# Designing a minibinder against a bacterial HNH domain-containing protein

The target is an HNH domain-containing protein from bacteria.

Target sequence: MAKRKKSLKTKLKIKAITLAKLRAKERDGYICQKCDKEVSGRNCHGSHVIPVSQDGRLACDVLNIKAMCTHCHMFWWHKDPLAAQPWFKSKFPERWKYLQKERINNLKKGAIQISFYEQILEELDT

Starting binder: MPRVSEAQKDEIARRIRKIQRWSASDDGGASRAERIRQIKNTARQKYPPLRPSDADLEAIARRVLR

Folding the sequences together gives this model.
Amino acid sequence: MAKRKKSLKTKLKIKAITLAKLRAKERDGYICQKCDKEVSGRNCHGSHVIPVSQDGRLACDVLNIKAMCTHCHMFWWHKDPLAAQPWFKSKFPERWKYLQKERINNLKKGAIQISFYEQILEELDT
Amino acid sequence: MPRVSEAQKDEIARRIRKIQRWSASDDGGASRAERIRQIKNTARQKYPPLRPSDADLEAIARRVLR
Repeated sequence: MAKRKKSLKTKLKIKAITLAKLRAKERDGYICQKCDKEVSGRNCHGSHVIPVSQDGRLACDVLNIKAMCTHCHMFWWHKDPLAAQPWFKSKFPERWKYLQKERINNLKKGAIQISFYEQILEELDT
Repeated sequence: MPRVSEAQKDEIARRIRKIQRWSASDDGGASRAERIRQIKNTARQKYPPLRPSDADLEAIARRVLR
């Protein structure tokens, strides 16, 4: 089987998501937004509100990402979405409203272009 | 010799203030004390080679929120 090389678009997507997660953790002080624990290193996760699989544009949006410790991310956010999603809506009502509007608007858009990721990487550069 | 110069504190505060543009700080009702704690912890984790003291971190956080 031939070795498959990642496309430029895929490389830029990974880079943009990775940087967006970093900016979200920095924004949140590396403090778990659910349990208020200070976390560091690989124990601090950039946790998506709207899943990457549901909206590829929001995957790179810092407002769609929150810092969570491993426990809250793995064993609460992903395991109990019926509790976790209303918690996010209650704690961050303006971000929730923004994300719902953008998710619906993004359904109207076509395929994500390379220029989208290039622009995101520019915006995330601090 | 101070651990972090005044110029370094200003530069760090400027960089963290840019990160705060993705904050919905009024969304979620974070108090000033909570925001100070967040900023101090970001500065601690983002600039470890500078080894900022608690006083340096407090000064940085106050510049961000000024």

All the structures and binding effects described here come from computation, not from experiment.

## The binder's loop and the helices on either side

Trial 1 combines Gln20Gly, Asp27Glu, Gly28Glu and Gln45Met, and by the model the variant is much less likely to bind than the starting design. Binder Asp27 originally hydrogen-bonds to the backbone of target Glu94, and binder Gln45 to that of target Val39. The variant cannot be placed reliably on the target, so no single swap can be blamed.

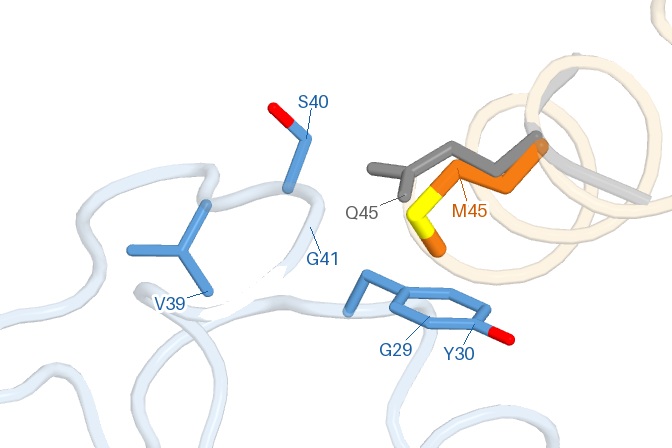
Gln45Met near target Tyr30, Val39 and Ser40, with the variant laid onto the earlier pose and the old side chain gray, the new one orange and target residues blue. Here and below, any dashes link polar atoms that lie close in one sampled model; the text goes by what most predictions agree on, which may be fewer bonds.

Trial 2, Arg37Leu with Arg44Leu, lowers the predicted chance of binding. In the parent sequence, still the starting design, Arg37 forms salt bridges with target Asp36 and Glu38, while Arg44 only grazes that glutamate. Leu37 keeps just a contact with target Ile31, and Leu44 has no steady partner. Removing positive charge beside an acidic patch is a plausible cost.

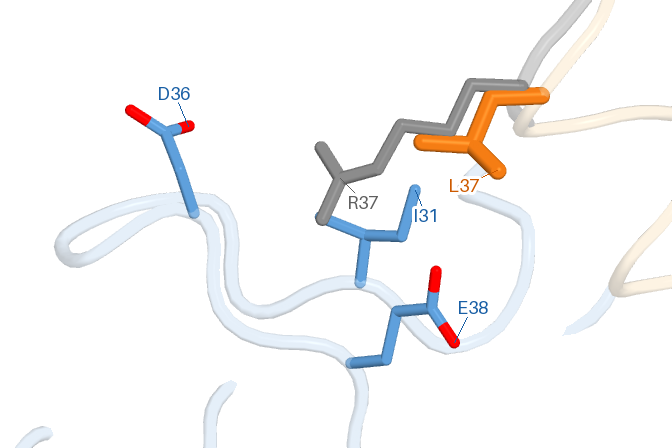
Arg37Leu beside target Ile31, Asp36 and Glu38.

Trial 3 makes Ile19Lys, Asp27Arg, Gly28Phe and Arg37Met, and the model finds binding far less likely. In helix 1, Ile19 lies against target Glu26 and Arg27, whereas Lys19 brings a positive charge close to target Arg23. Binder position 27 loses its backbone hydrogen bond, and position 37 its salt bridges. Phe28 gains contacts with target Leu63, Glu94, Arg95 and Tyr98, but these apparently do not compensate.

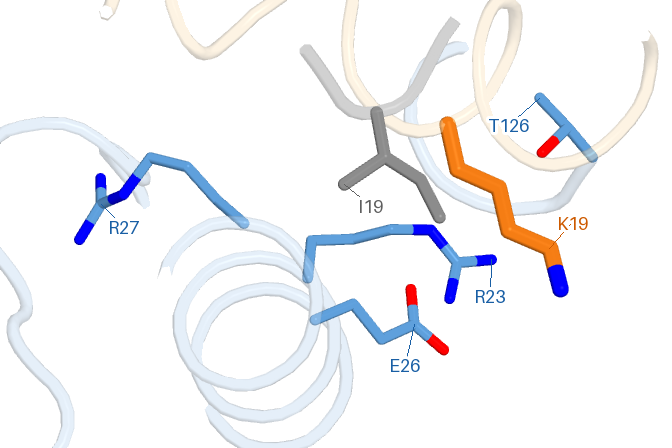
Ile19Lys among target Arg23, Glu26, Arg27 and Thr126.

Trial 4 pairs Ala24Leu with Gln38Arg, giving a design that is more likely to bind, by the model. In the loop, Ala24 touches target Arg95, while the longer Leu24 reaches Leu63 and Tyr98, suitable partners for a nonpolar side chain. In helix 2, Arg38 keeps glutamine's contact with target Asp28 and adds Gly29, placing positive charge by an acidic residue. Either swap could supply the gain, and both enter the parent sequence.

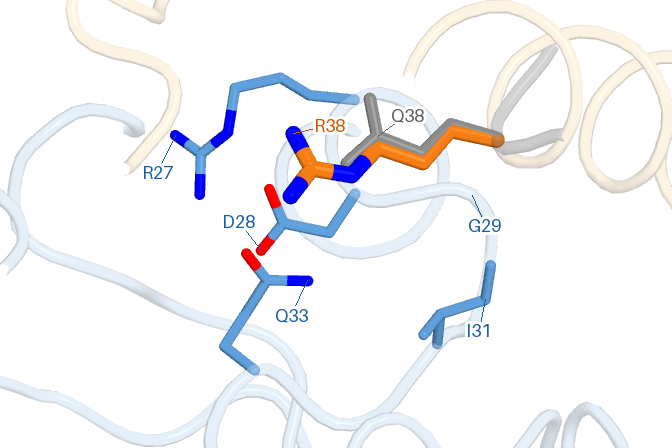
Gln38Arg near target Asp28, Gly29 and Ile31.

## Helix 2 along the target's Glu26 to Gly41 stretch

With Arg38Tyr and Lys46Arg, trial 5 is predicted to be less likely to bind. Tyr38 adds a contact with target Ile31 and a hydrogen bond to Gln33, but carries no charge to complement Asp28. Arg46 preserves lysine's salt bridge with target Glu26. Elsewhere, binder Leu24 loses target Tyr98, so gains around the swapped residues need not improve the whole interface.

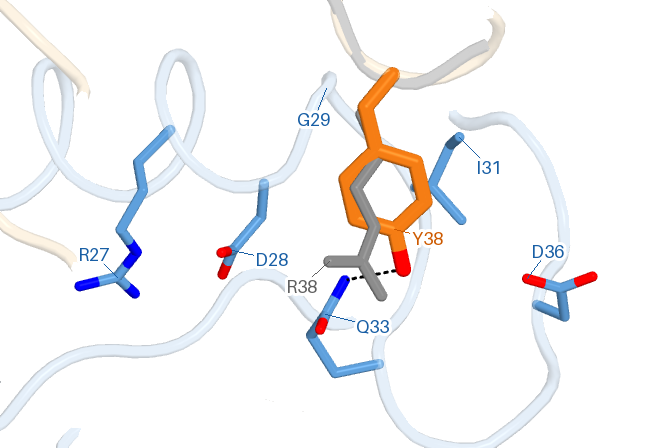
Arg38Tyr near target Asp28, Gly29, Ile31 and Gln33.

Trial 6 introduces Lys18Thr and Gln45Val, and the modelled likelihood of binding is about unchanged. Thr18 touches target Thr126 as lysine does. Val45 stays against target Tyr30 but cannot make glutamine's hydrogen bonds to the backbone of Val39 and Gly41, which suggests these bonds are dispensable. The parent sequence is kept.

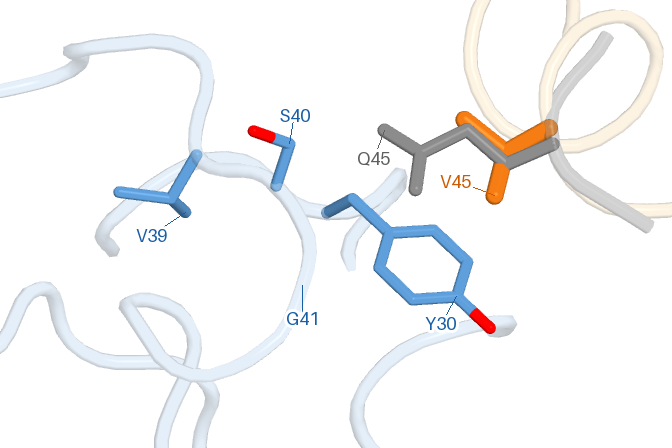
Gln45Val beside target Tyr30, Val39, Ser40 and Gly41.

## The binder's loop at target Glu94 and Arg95

In trial 7, Ile19Arg and Asp26Leu make binding much less likely, by the model. Binder Asp26 hydrogen-bonds to the backbone of target Glu94 and Arg95, a job that suits a carboxylate. Leu26 lies against both residues but forms neither bond. Arg19 gains a salt bridge with target Glu26, yet, like the earlier lysine, it sits near the positive charge of target Arg23.

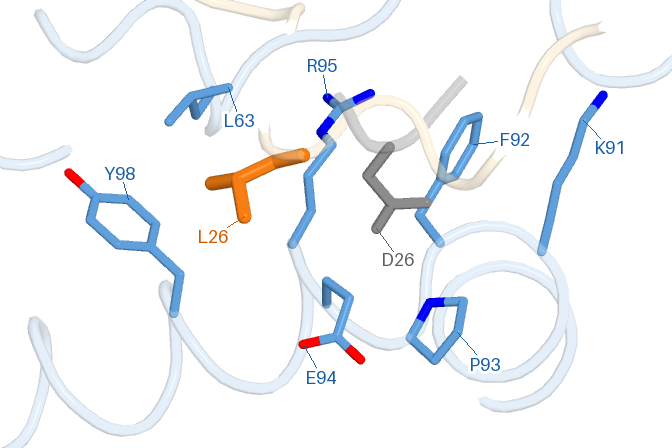
Asp26Leu near target Leu63, Glu94, Arg95 and Tyr98.

Trial 8 tries Asp26Glu with Arg38His, and the predicted chance of binding falls sharply. The binder's new Glu26 keeps aspartate's charge but holds no steady contact here. His38, shorter than arginine and mostly neutral, leaves target Asp28 and Gly29 for Ile31. Two parts of the interface are disturbed together, and their shares cannot be separated.

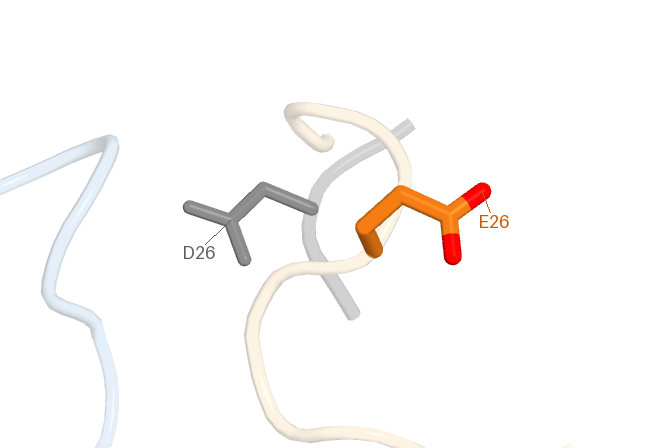
Asp26Glu, with the old binder laid onto the new pose and no target residue close enough to be drawn.

## Around the target's Arg27, Gly29 and Tyr30

Trial 9, Asn41Tyr with Gln45Ile, is far less likely to bind in the model. Binder Asn41 hydrogen-bonds to the backbone of target Gly29, and the bulkier Tyr41 gives this up to rest on target Tyr30 and Glu38. Ile45 retains only Tyr30, as valine does in trial 6. Since that pattern is tolerated there, suspicion falls mainly on replacing Asn41.

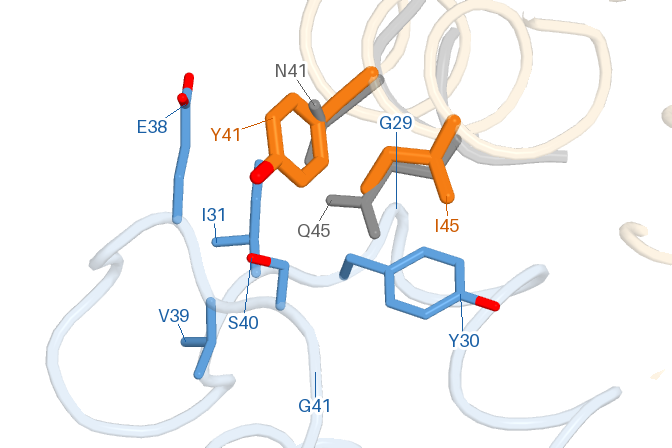
Asn41Tyr and Gln45Ile near target Gly29, Tyr30, Glu38 and Val39.

Ser23Asp and Gln45Arg, in trial 10, leave the binder less likely to bind, according to the model. Binder Asp23 meets target Arg27 more fully than serine does. Arg45 keeps target Tyr30 and the hydrogen bond to Val39, though not the one to Gly41. The cost may lie in the loop, where binder Leu24 again loses target Tyr98.

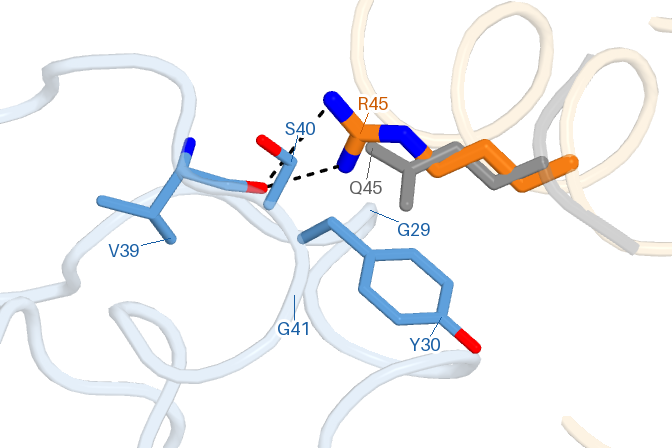
Gln45Arg beside target Tyr30, Val39 and Gly41.

Trial 11 brings together Gln20Leu, Ser23Ala, Gln45Lys and Lys46Arg, and binding becomes more likely, by the model. Leu20 trades a hydrogen bond to the backbone of target Arg27 for packing against that residue, and Ala23 settles against it too. An arginine's long hydrocarbon stem can suit such nonpolar neighbors. Lys45 keeps only target Tyr30, while Arg46 retains the salt bridge with target Glu26 and adds a hydrogen bond to the backbone of Thr126. None of the four swaps is tested alone, and all join the parent sequence.

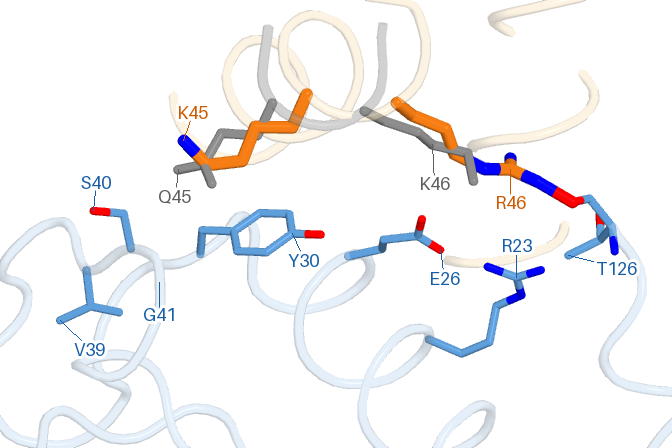
Lys46Arg and Gln45Lys near target Arg23, Glu26, Tyr30 and Thr126.

## The two helices around target Arg23 and Glu26

For trial 12, Ile19Tyr with Leu20Val, the model makes binding much less likely. Tyr19 touches target Arg23 and Glu26 but lacks isoleucine's contacts with Arg27 and Thr126, and the shorter Val20 no longer reaches Arg27. Binder Trp22 also loses its backbone hydrogen bond with that arginine. Side-chain shape seems to matter here, along with hydrophobicity.

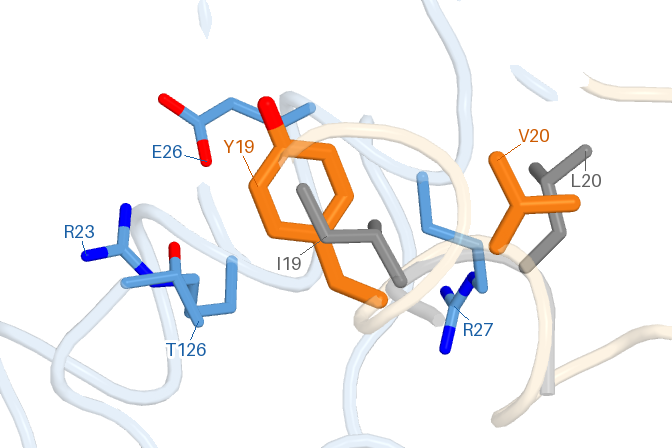
Ile19Tyr and Leu20Val near target Arg23, Glu26, Arg27 and Thr126.

Trial 13 makes Lys45Glu and Arg46Tyr, and the computed likelihood of binding drops steeply. No dependable pose emerges, so the new contacts are unknown. Tyrosine cannot reproduce the salt bridge from binder Arg46 to target Glu26, and Glu45 adds negative charge nearby, so poorer charge matching is a reasonable guess.

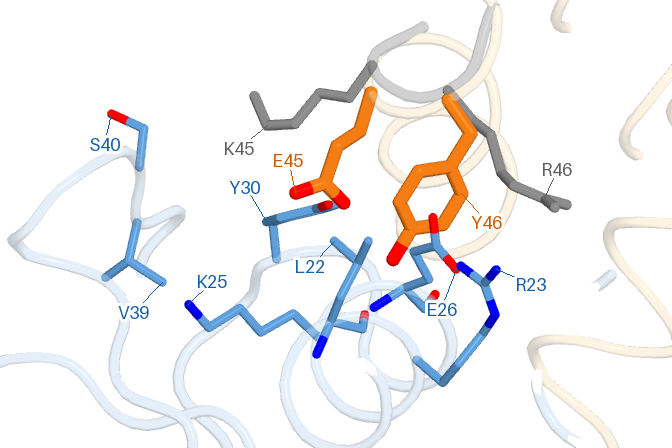
Arg46Tyr and Lys45Glu near target Arg23, Glu26 and Tyr30, with the variant laid onto the earlier pose.

Trial 14 combines Trp22Val, Asp26Ile, Thr42His and Arg46Gln into a variant the model considers far less likely to bind. Trp22 spans target Arg23, Val62, Leu124 and Thr126, whereas the small Val22 reaches only Leu124. Ile26 loses aspartate's backbone hydrogen bonds, and Gln46 loses the salt bridge. Only His42 preserves its predecessor's contacts, including a hydrogen bond to the backbone of target Glu26.

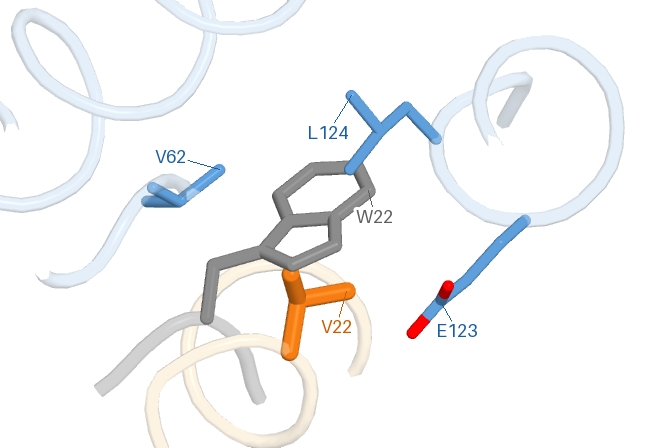
Trp22Val near target Val62, Glu123 and Leu124, with the old binder laid onto the new pose.

Trial 15 carries Arg15His, Lys18Arg, Leu20Thr and Lys45Tyr, and is less likely to bind, by the model. Binder positions 15 and 18 meet target Thr126 much as before. Thr20 still touches target Arg27 and adds Glu26, while Tyr45 keeps target Tyr30 and gains Ser40 and a hydrogen bond to the backbone of Val39. These contacts do not explain the decline, though binder Leu24 does lose target Glu94 and Arg95.

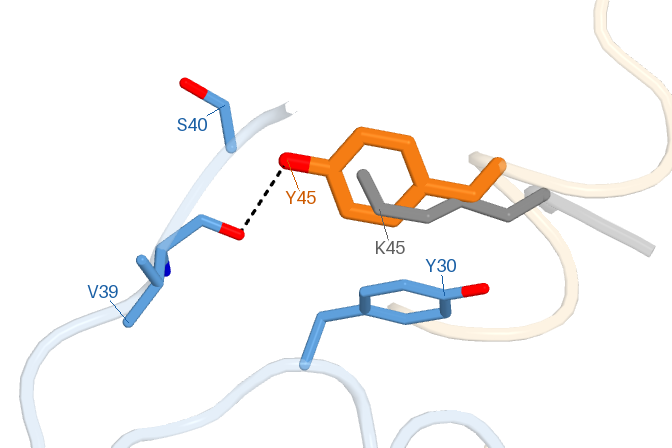
Lys45Tyr beside target Tyr30, Val39 and Ser40.

## The binder's outer surface and its contacts at positions 22 and 26

Trial 16 makes Pro48Arg in helix 2 and Arg62Glu in helix 3, and the model rates the design more likely to bind. Neither position holds a steady target contact before or after, so the contacts offer no explanation. An effect on the binder's own fold or charge distribution is possible but unproven. Both swaps pass into the parent sequence.

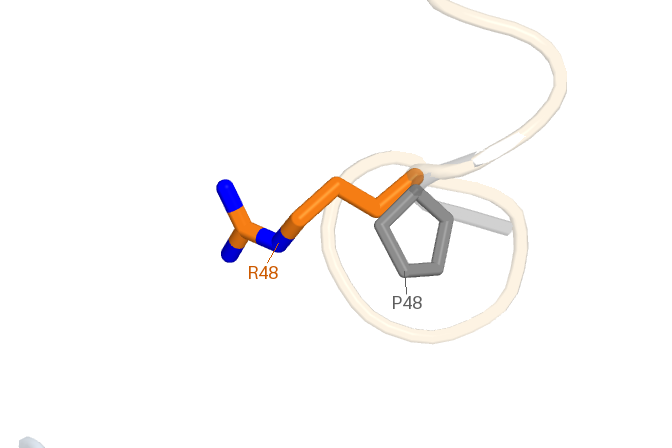
Pro48Arg, with no target residue close enough to be drawn.

Trial 17, Trp22Met with Asp26Glu, reduces the predicted chance of binding. Met22 keeps target Arg23, Leu124 and Thr126, but loses Val62 and the backbone hydrogen bond with Arg27. Unlike in trial 8, binder Glu26 retains aspartate's hydrogen bonds to target Glu94 and Arg95. This points toward the missing tryptophan, although neither swap is isolated.

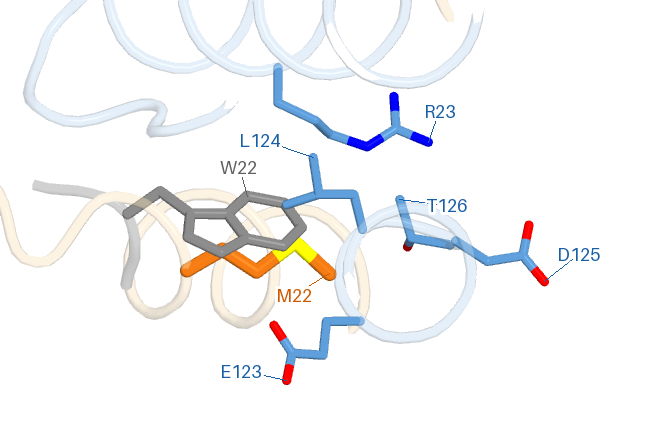
Trp22Met near target Arg23, Leu124 and Thr126, with the old binder laid onto the new pose.

## What this target wants from a binder

The best design is that of trial 16, carrying Gln20Leu, Ser23Ala, Ala24Leu, Gln38Arg, Gln45Lys, Lys46Arg, Pro48Arg and Arg62Glu. By the model, it is far more likely to bind than the starting design, and its interface is predicted with confidence.

Final binder: MPRVSEAQKDEIARRIRKILRWALSDDGGASRAERIRRIKNTARKRYRPLRPSDADLEAIAERVLR

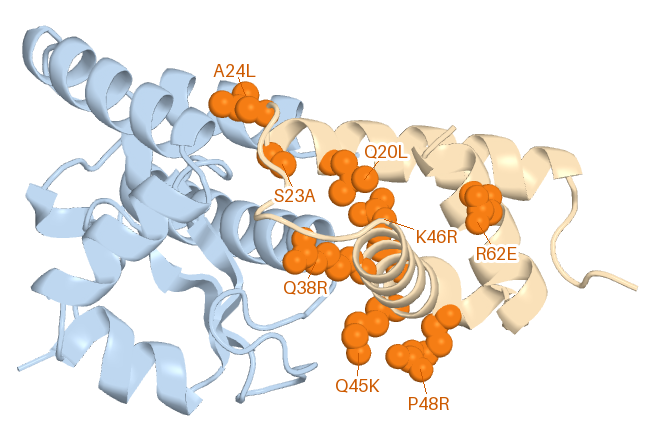
The final complex, with the target pale blue, the binder pale orange and side chains that differ from the start as orange spheres.

On helix 1, the predictions favor nonpolar side chains around target Arg27, namely Ile19, Leu20 and Ala23, and the broad ring of Trp22 reaching target Val62 and Leu124. In the loop, they favor Leu24 against target Leu63 and Tyr98, and Asp26 hydrogen-bonded to the backbone of target Glu94 and Arg95.

On helix 2, they favor positive side chains near the target's acidic residues: Arg38 by Asp28, and Arg46 paired with Glu26. Polar Asn41 and Thr42 bond to the target backbone at Gly29 and Glu26. Position 45 rests on target Tyr30, where glutamine, valine and lysine all appear acceptable.

The predictions argue against positive charge or an aromatic ring at binder position 19, smaller residues at 22, nonpolar residues at 26 and a bulky ring at 41, and against removing the positive charge at 37, 38 or 46. Because every trial changes several residues at once, these preferences are inferences from combinations.